The target is a bacterial Thoeris anti-defense 2-like domain-containing protein, or possibly one domain of it. Its site combines a short helix, hydrophobic side chains on the neighbouring strands, and loops bearing both acidic and basic residues.

Target sequence: MNFGEALECLKAGKRVSRTGWNGKNQFIFLIKGTDLQGTLGYGYGEYLGEPTIVDVLAIKTTSNQIQIGWIASQTDMLSEDWEVVE

Starting design, a helical minibinder of 93 residues: SSEEERERLRQKIIRKFRKLRRLARELRRTRDPERVRELIKKGRKVAKEIKELLKEYERKFPEYANSIMVGAQGAFNNWRQTEKIAEEWIEAQ

Every structure and binding outcome here is computed, and none has been measured. Each mutant carries one swap in the binder and is compared with the incumbent, the best design up to that point.

## Mutant 1: R21->A

On helix 1, binder R21 lies against target L40, hydrogen bonds to the Y44 backbone and forms a salt bridge with E50. Would you estimate that R21->A strengthens, weakens or preserves binding?

Result: Preserves it, by this estimate, and the incumbent stays. Alanine only grazes target G38, and the hydrogen bonds from binder R18 to target Q37 and from binder N78 to target L40 also disappear. These contacts seem dispensable here.

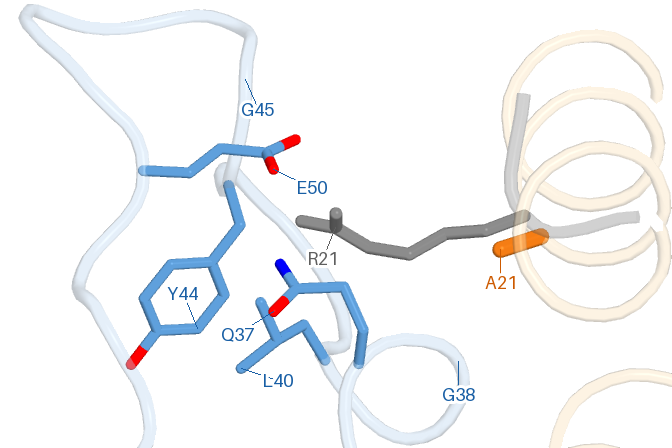
R21->A, with the old side chain in gray, the new one in orange, and target residues including L40, Y44 and E50 in blue. Each close-up shows one of several predicted models, with close polar atoms joined by dashes; a bond that most other predictions lack is treated as absent in the text.

## Mutant 2: N66->P

On helix 3, binder N66 rests on the rings of target F27 and F29. Does N66->P make a better or a worse binder in the model?

Result: A far worse one, with no reliably predicted pose. Proline lacks a backbone amide hydrogen and restricts the chain, so it may distort this part of the helix.

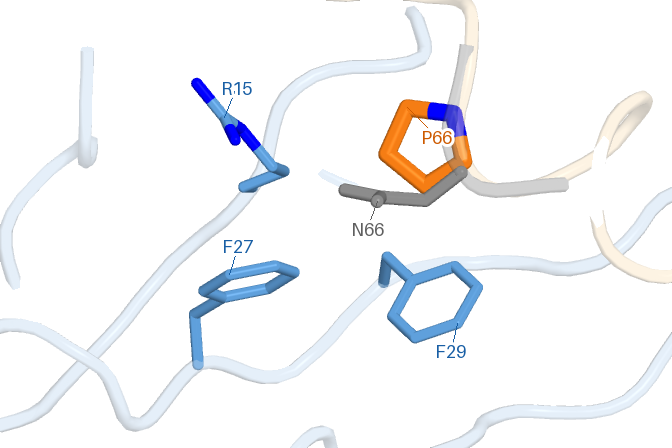
N66->P beside target R15, F27 and F29.

## Mutant 3: V70->M

Binder V70, also on helix 3, meets a hydrophobic patch formed by target F29, I31 and I66. Suppose V70->M were present. Would this become a poorer binder?

Result: Yes, a much poorer one is predicted, and its placement is uncertain. Methionine is hydrophobic too, which suggests that the trouble lies in its longer, more flexible shape.

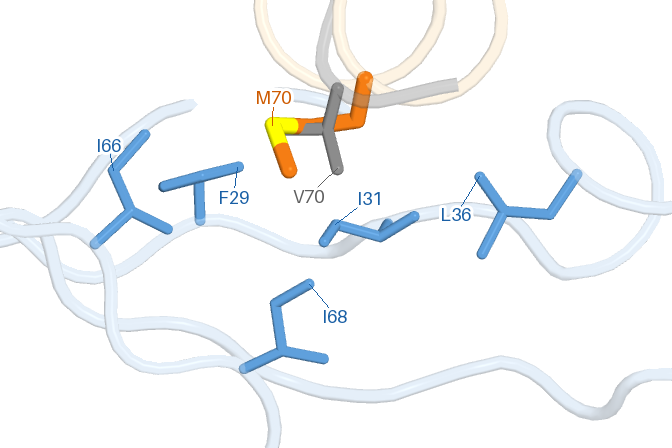
V70->M with target F29, I31 and I66.

## Mutant 4: V70->F

V70->F puts an aromatic ring in place of the same valine against target F29, I31 and I66. How does that change binding?

Result: It severely erodes predicted binding. No dependable pose emerges, perhaps because the ring needs more room than the patch allows.

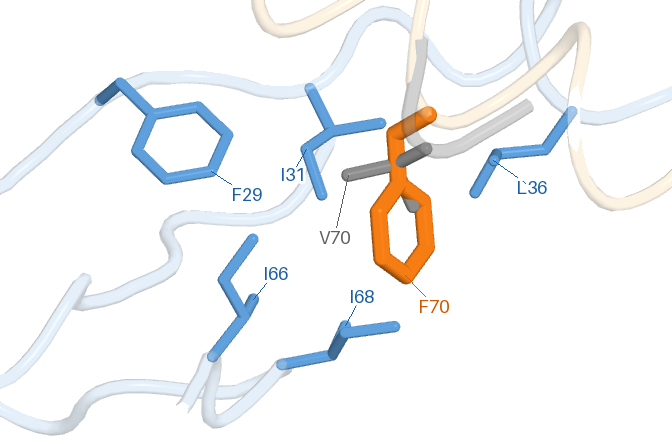
V70->F with target F29, I31, L36 and I66.

## Mutant 5: Y64->E

Binder Y64, early in helix 3, lies over G13 in a target loop. Suppose Y64->E were introduced. What would happen to binding?

Result: It is predicted to weaken, and the model cannot place the binder with confidence. Glycine leaves the backbone accessible, and a flat ring probably covers that surface better than a charged carboxylate.

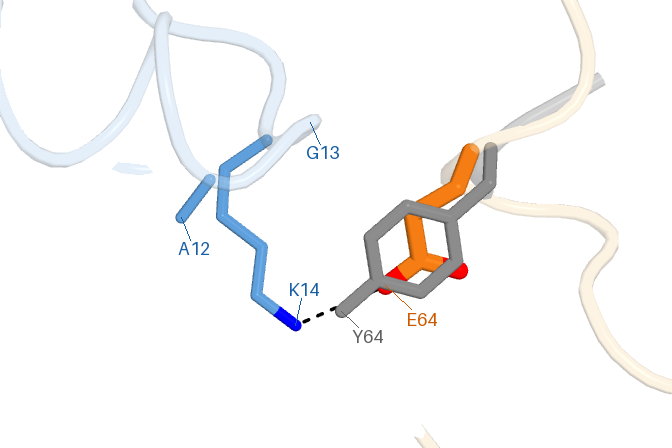
Y64->E near target A12, G13 and K14.

## Mutant 6: G71->K

Binder G71, on helix 3, makes only faint contact with D35, L36 and T39 of the target helix. What is your best estimate: does G71->K strengthen, weaken or preserve binding?

Result: Weakens it greatly, by this estimate, leaving no trustworthy pose. Glycine may let the two helices approach more closely than a long side chain permits.

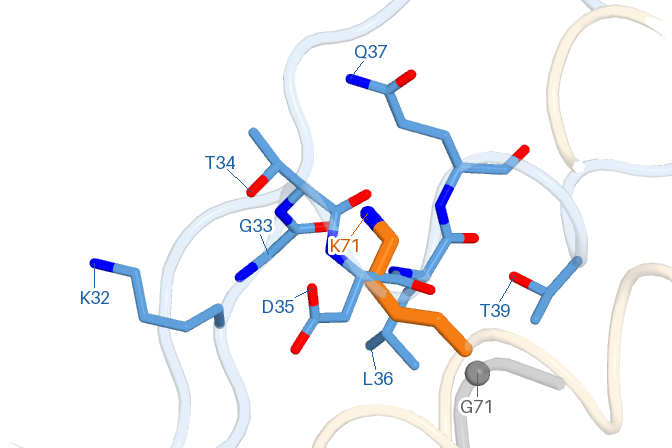
G71->K laid onto the incumbent's pose, with target residues including D35, L36 and T39.

## Mutant 7: I68->V

Binder I68, on helix 3, leans against target D35. Does I68->V give a better or a worse binder?

Result: Neither; predicted binding stays comparable, and the swap is not kept. The side-chain packing gives way to a hydrogen bond from the valine's backbone to target D35. A slightly smaller branched side chain appears sufficient.

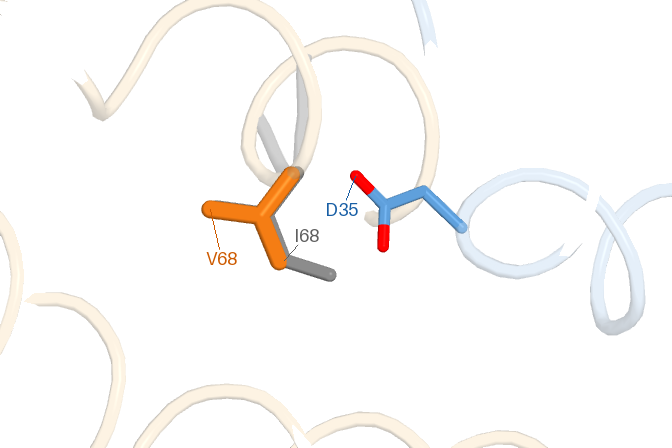
I68->V next to target D35.

## Mutant 8: G71->W

Suppose G71->W replaced the binder glycine that skims target D35, L36 and T39. Would the design become a poorer binder?

Result: Yes, far poorer in the prediction, which settles on no reliable arrangement. Tryptophan and lysine differ in chemistry yet fare alike, so lack of space is the likely common cause.

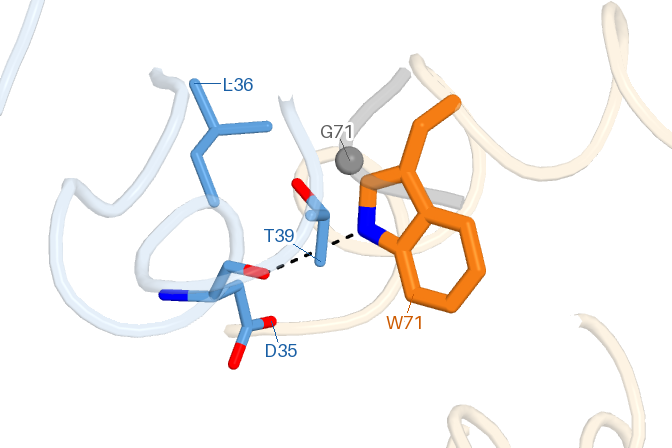
G71->W with target D35, L36 and T39.

## Mutant 9: I68->Y

I68->Y exchanges the binder isoleucine resting on target D35 for a ring bearing a hydroxyl. Briefly, how does binding change?

Result: Modelled binding erodes sharply, and the pose becomes uncertain. The ring may be too bulky for a space that accepts isoleucine or valine.

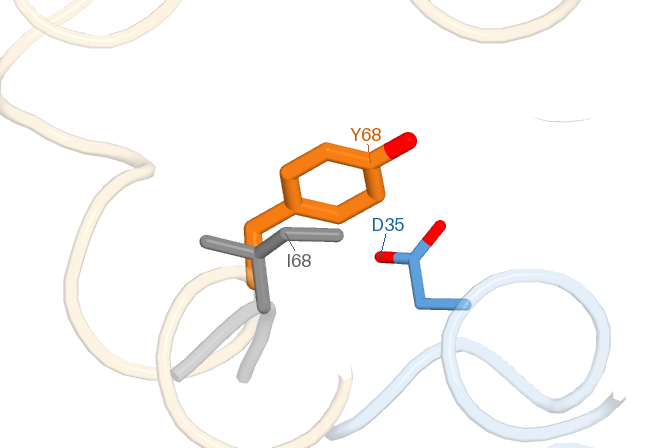
I68->Y next to target D35.

## Mutant 10: R29->H

Binder R29, on helix 1, forms a salt bridge with E46 in a target loop. If R29->H were introduced, what would happen to binding?

Result: Little change is predicted, so arginine stays. Histidine still lies against target E46, without the salt bridge. The ion pair seems to add little, as is common where water competes for both charges.

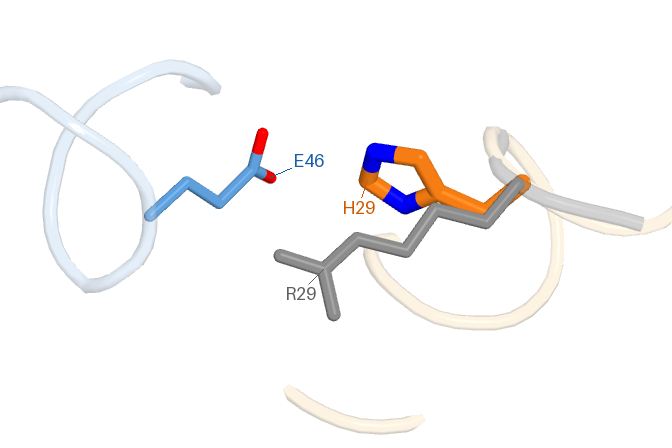
R29->H beside target E46.

## Mutant 11: E63->S

Binder E63, on helix 3, only brushes target G13 and R15. Would you expect E63->S to strengthen, weaken or preserve binding?

Result: Strengthens it, by this estimate, and this mutant becomes the incumbent. Serine lightly contacts target G13, R15 and now E86. Such faint contacts do not explain the gain, though removing a negative charge near target E86 may help.

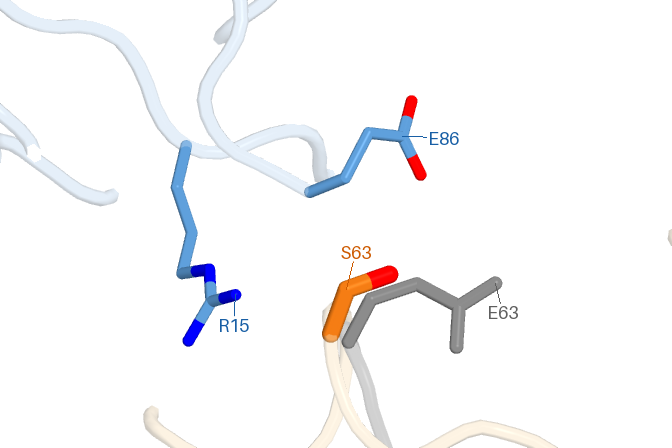
E63->S with target R15 and E86.

## Mutant 12: I68->H

In the incumbent, now carrying S63, binder I68 both presses on target D35 and hydrogen bonds to it through its own backbone. Does I68->H make the binder better or worse?

Result: Far worse, according to the model, which finds no convincing pose. Like tyrosine, histidine brings a rigid, partly polar ring to a position that seems to suit branched aliphatic groups.

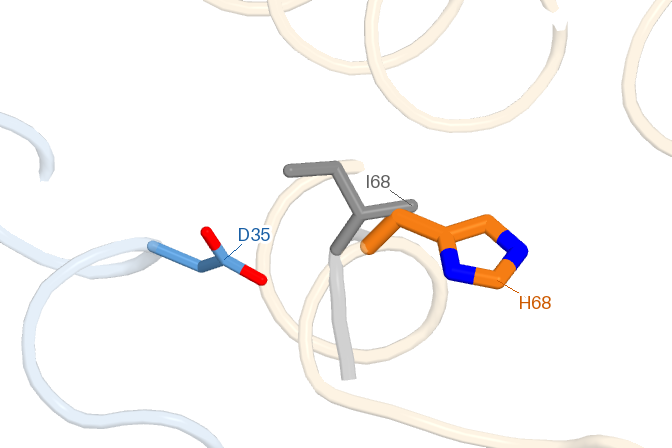
I68->H next to target D35.

## Mutant 13: I68->A

Suppose I68->A put a methyl group in place of that isoleucine against target D35. Would the result be a poorer binder?

Result: Yes, a poorer one is predicted. Alanine hardly reaches target D35. Since valine is tolerated, the position probably needs a moderate amount of bulk to fill the gap.

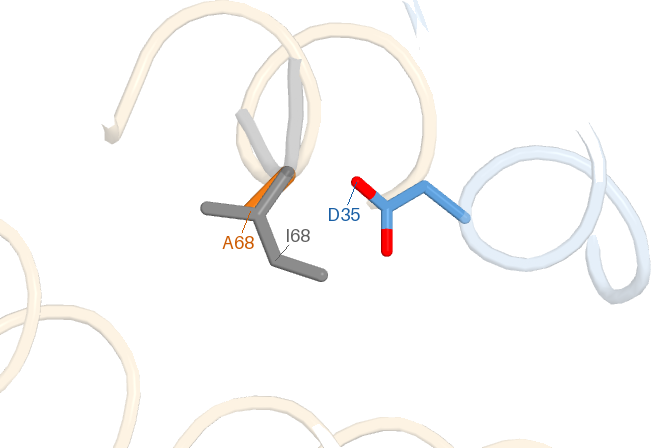
I68->A next to target D35.

## Mutant 14: Y64->N

Y64->N trades the binder ring covering target G13 for a neutral amide. What does this do to binding?

Result: It erodes predicted binding. Asparagine makes a hydrogen bond to the backbone of target G13, but that apparently cannot replace the broad contact of the ring.

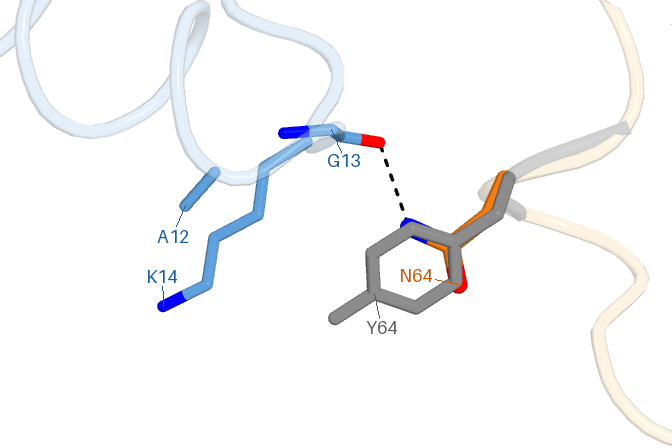
Y64->N near target A12, G13 and K14.

## Mutant 15: V70->F alongside S63

In this incumbent, binder V70 sits against target F29 and I31. Suppose V70->F were introduced here. What would happen to binding?

Result: It is expected to weaken. Phenylalanine reaches the target's F29, I31, I66 and I68, but binder N66 leaves target F27, and binder A75 and N78 lose their contacts with target G38. The ring plausibly gains local contact by pushing the rest of helix 3 out of position.

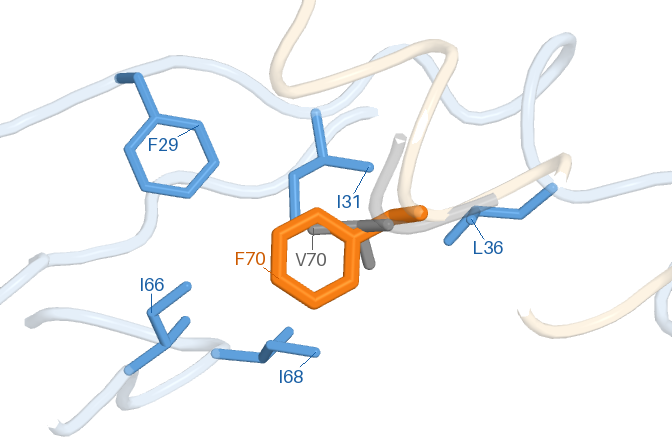
V70->F with the target's F29, I31, I66 and I68.

## Mutant 16: Y64->E alongside S63

Binder Y64 still covers target G13. With serine as its neighbour, would you estimate that Y64->E strengthens, weakens or preserves binding?

Result: Weakens it, by this estimate. Glutamate scarcely meets target G13, although the backbone of binder S63 gains a hydrogen bond to target R15. Loss of the ring is the simplest explanation for every outcome at this position.

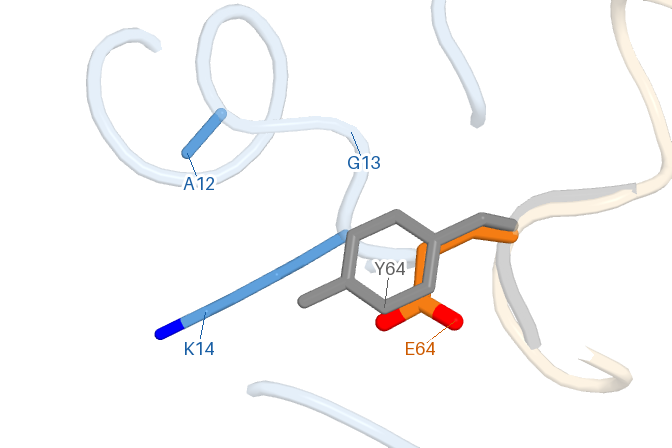
Y64->E with target A12, G13 and K14.

## Mutant 17: V70->I

V70->I adds a carbon to the binder side chain facing target F29 and I31. Is the binder better or worse for it?

Result: Neither; the prediction is comparable, and valine stays. Isoleucine also reaches target I66. Binder S63 and N66 gain hydrogen bonds to target R15, while N66 loses contact with target F27. Unlike methionine and phenylalanine, isoleucine shares valine's branching next to the backbone, which may be why it fits.

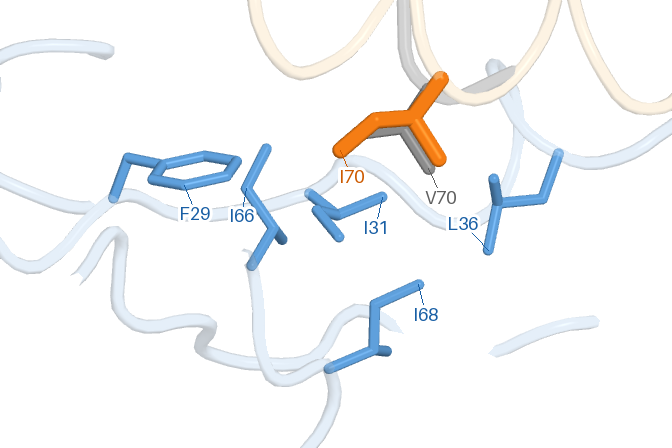
V70->I with target F29, I31 and I66.

## Mutant 18: S67->K

Binder S67, on helix 3, hydrogen bonds to target D35 and to the backbone of target K32. If S67->K were present, would this be a poorer binder?

Result: Yes, a far poorer one in the model, with no secure pose. Lysine could in principle pair with target D35, but it is probably too long for a spot where serine bonds at close range.

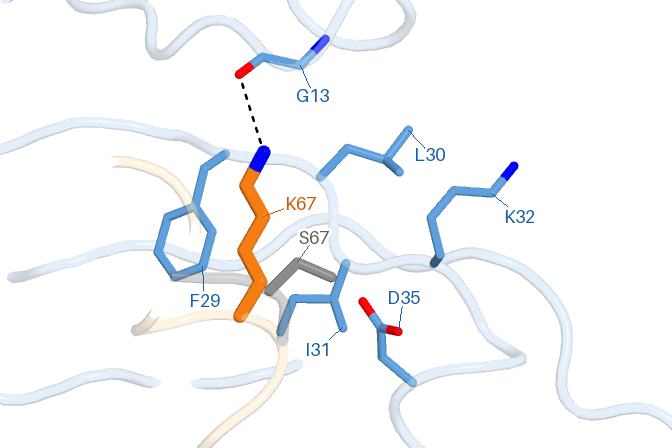
S67->K among target residues including I31, K32 and D35.

## Mutant 19: G74->N

Binder G74, on helix 3, is only just in contact with target G38 and T39. In brief, how does G74->N change binding?

Result: It greatly boosts predicted binding, and the swap is kept. Asparagine nestles against target T39 and hydrogen bonds to both its side chain and its backbone, probably filling space that glycine leaves empty.

Nearby contacts shift too. Binder F17 now meets target T39, while binder R21 rests on target G38 and moves its hydrogen bond from the backbone of target Y44 to that of Q37. Binder A75 and N78 give up their contacts with target G38.

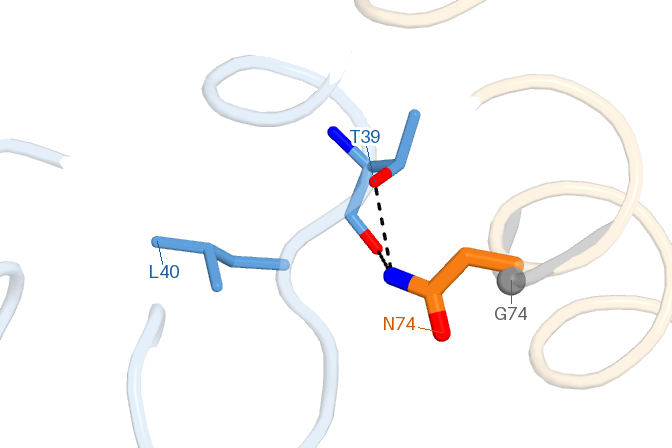
G74->N beside target T39 and L40.

## The design and its interface

The best design of the series carries E63->S and G74->N. It is predicted to bind far better than the start, and its interface is modelled with confidence.

Final sequence: SSEEERERLRQKIIRKFRKLRRLARELRRTRDPERVRELIKKGRKVAKEIKELLKEYERKFPSYANSIMVGAQNAFNNWRQTEKIAEEWIEAQ

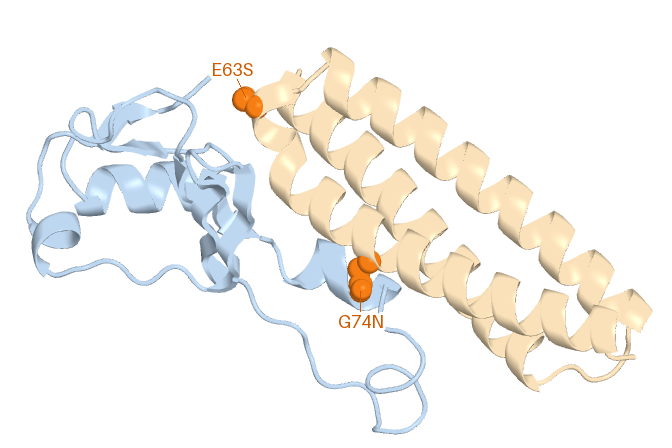
The whole final complex, with the target in pale blue, the binder in pale orange, and the side chains from E63->S and G74->N as orange spheres.

The predictions favor an interface carried by binder helix 3, with side chains closely matched to the available space. Along the target helix, they favor serine at binder position 67 for hydrogen bonds to target K32 and D35, isoleucine or valine at 68, glycine at 71, and asparagine at 74 to engage target T39. The two starting glycines show why faint contact is ambiguous: one seems to mark a tight fit, the other room for a polar side chain.

Against the target's strands, the predictions favor valine or isoleucine at binder position 70, and asparagine over proline at 66. By the loops, they favor tyrosine at binder position 64 to cover target G13, and serine over glutamate at 63. Helix 1 offers arginines to target E46 and E50, though binder R21 and R29 can each be replaced in the starting design at little predicted cost.

The choices to avoid in the binder, by these predictions, are glutamate or asparagine at 64, proline at 66, lysine at 67, rings or alanine at 68, methionine or phenylalanine at 70, and large side chains at 71.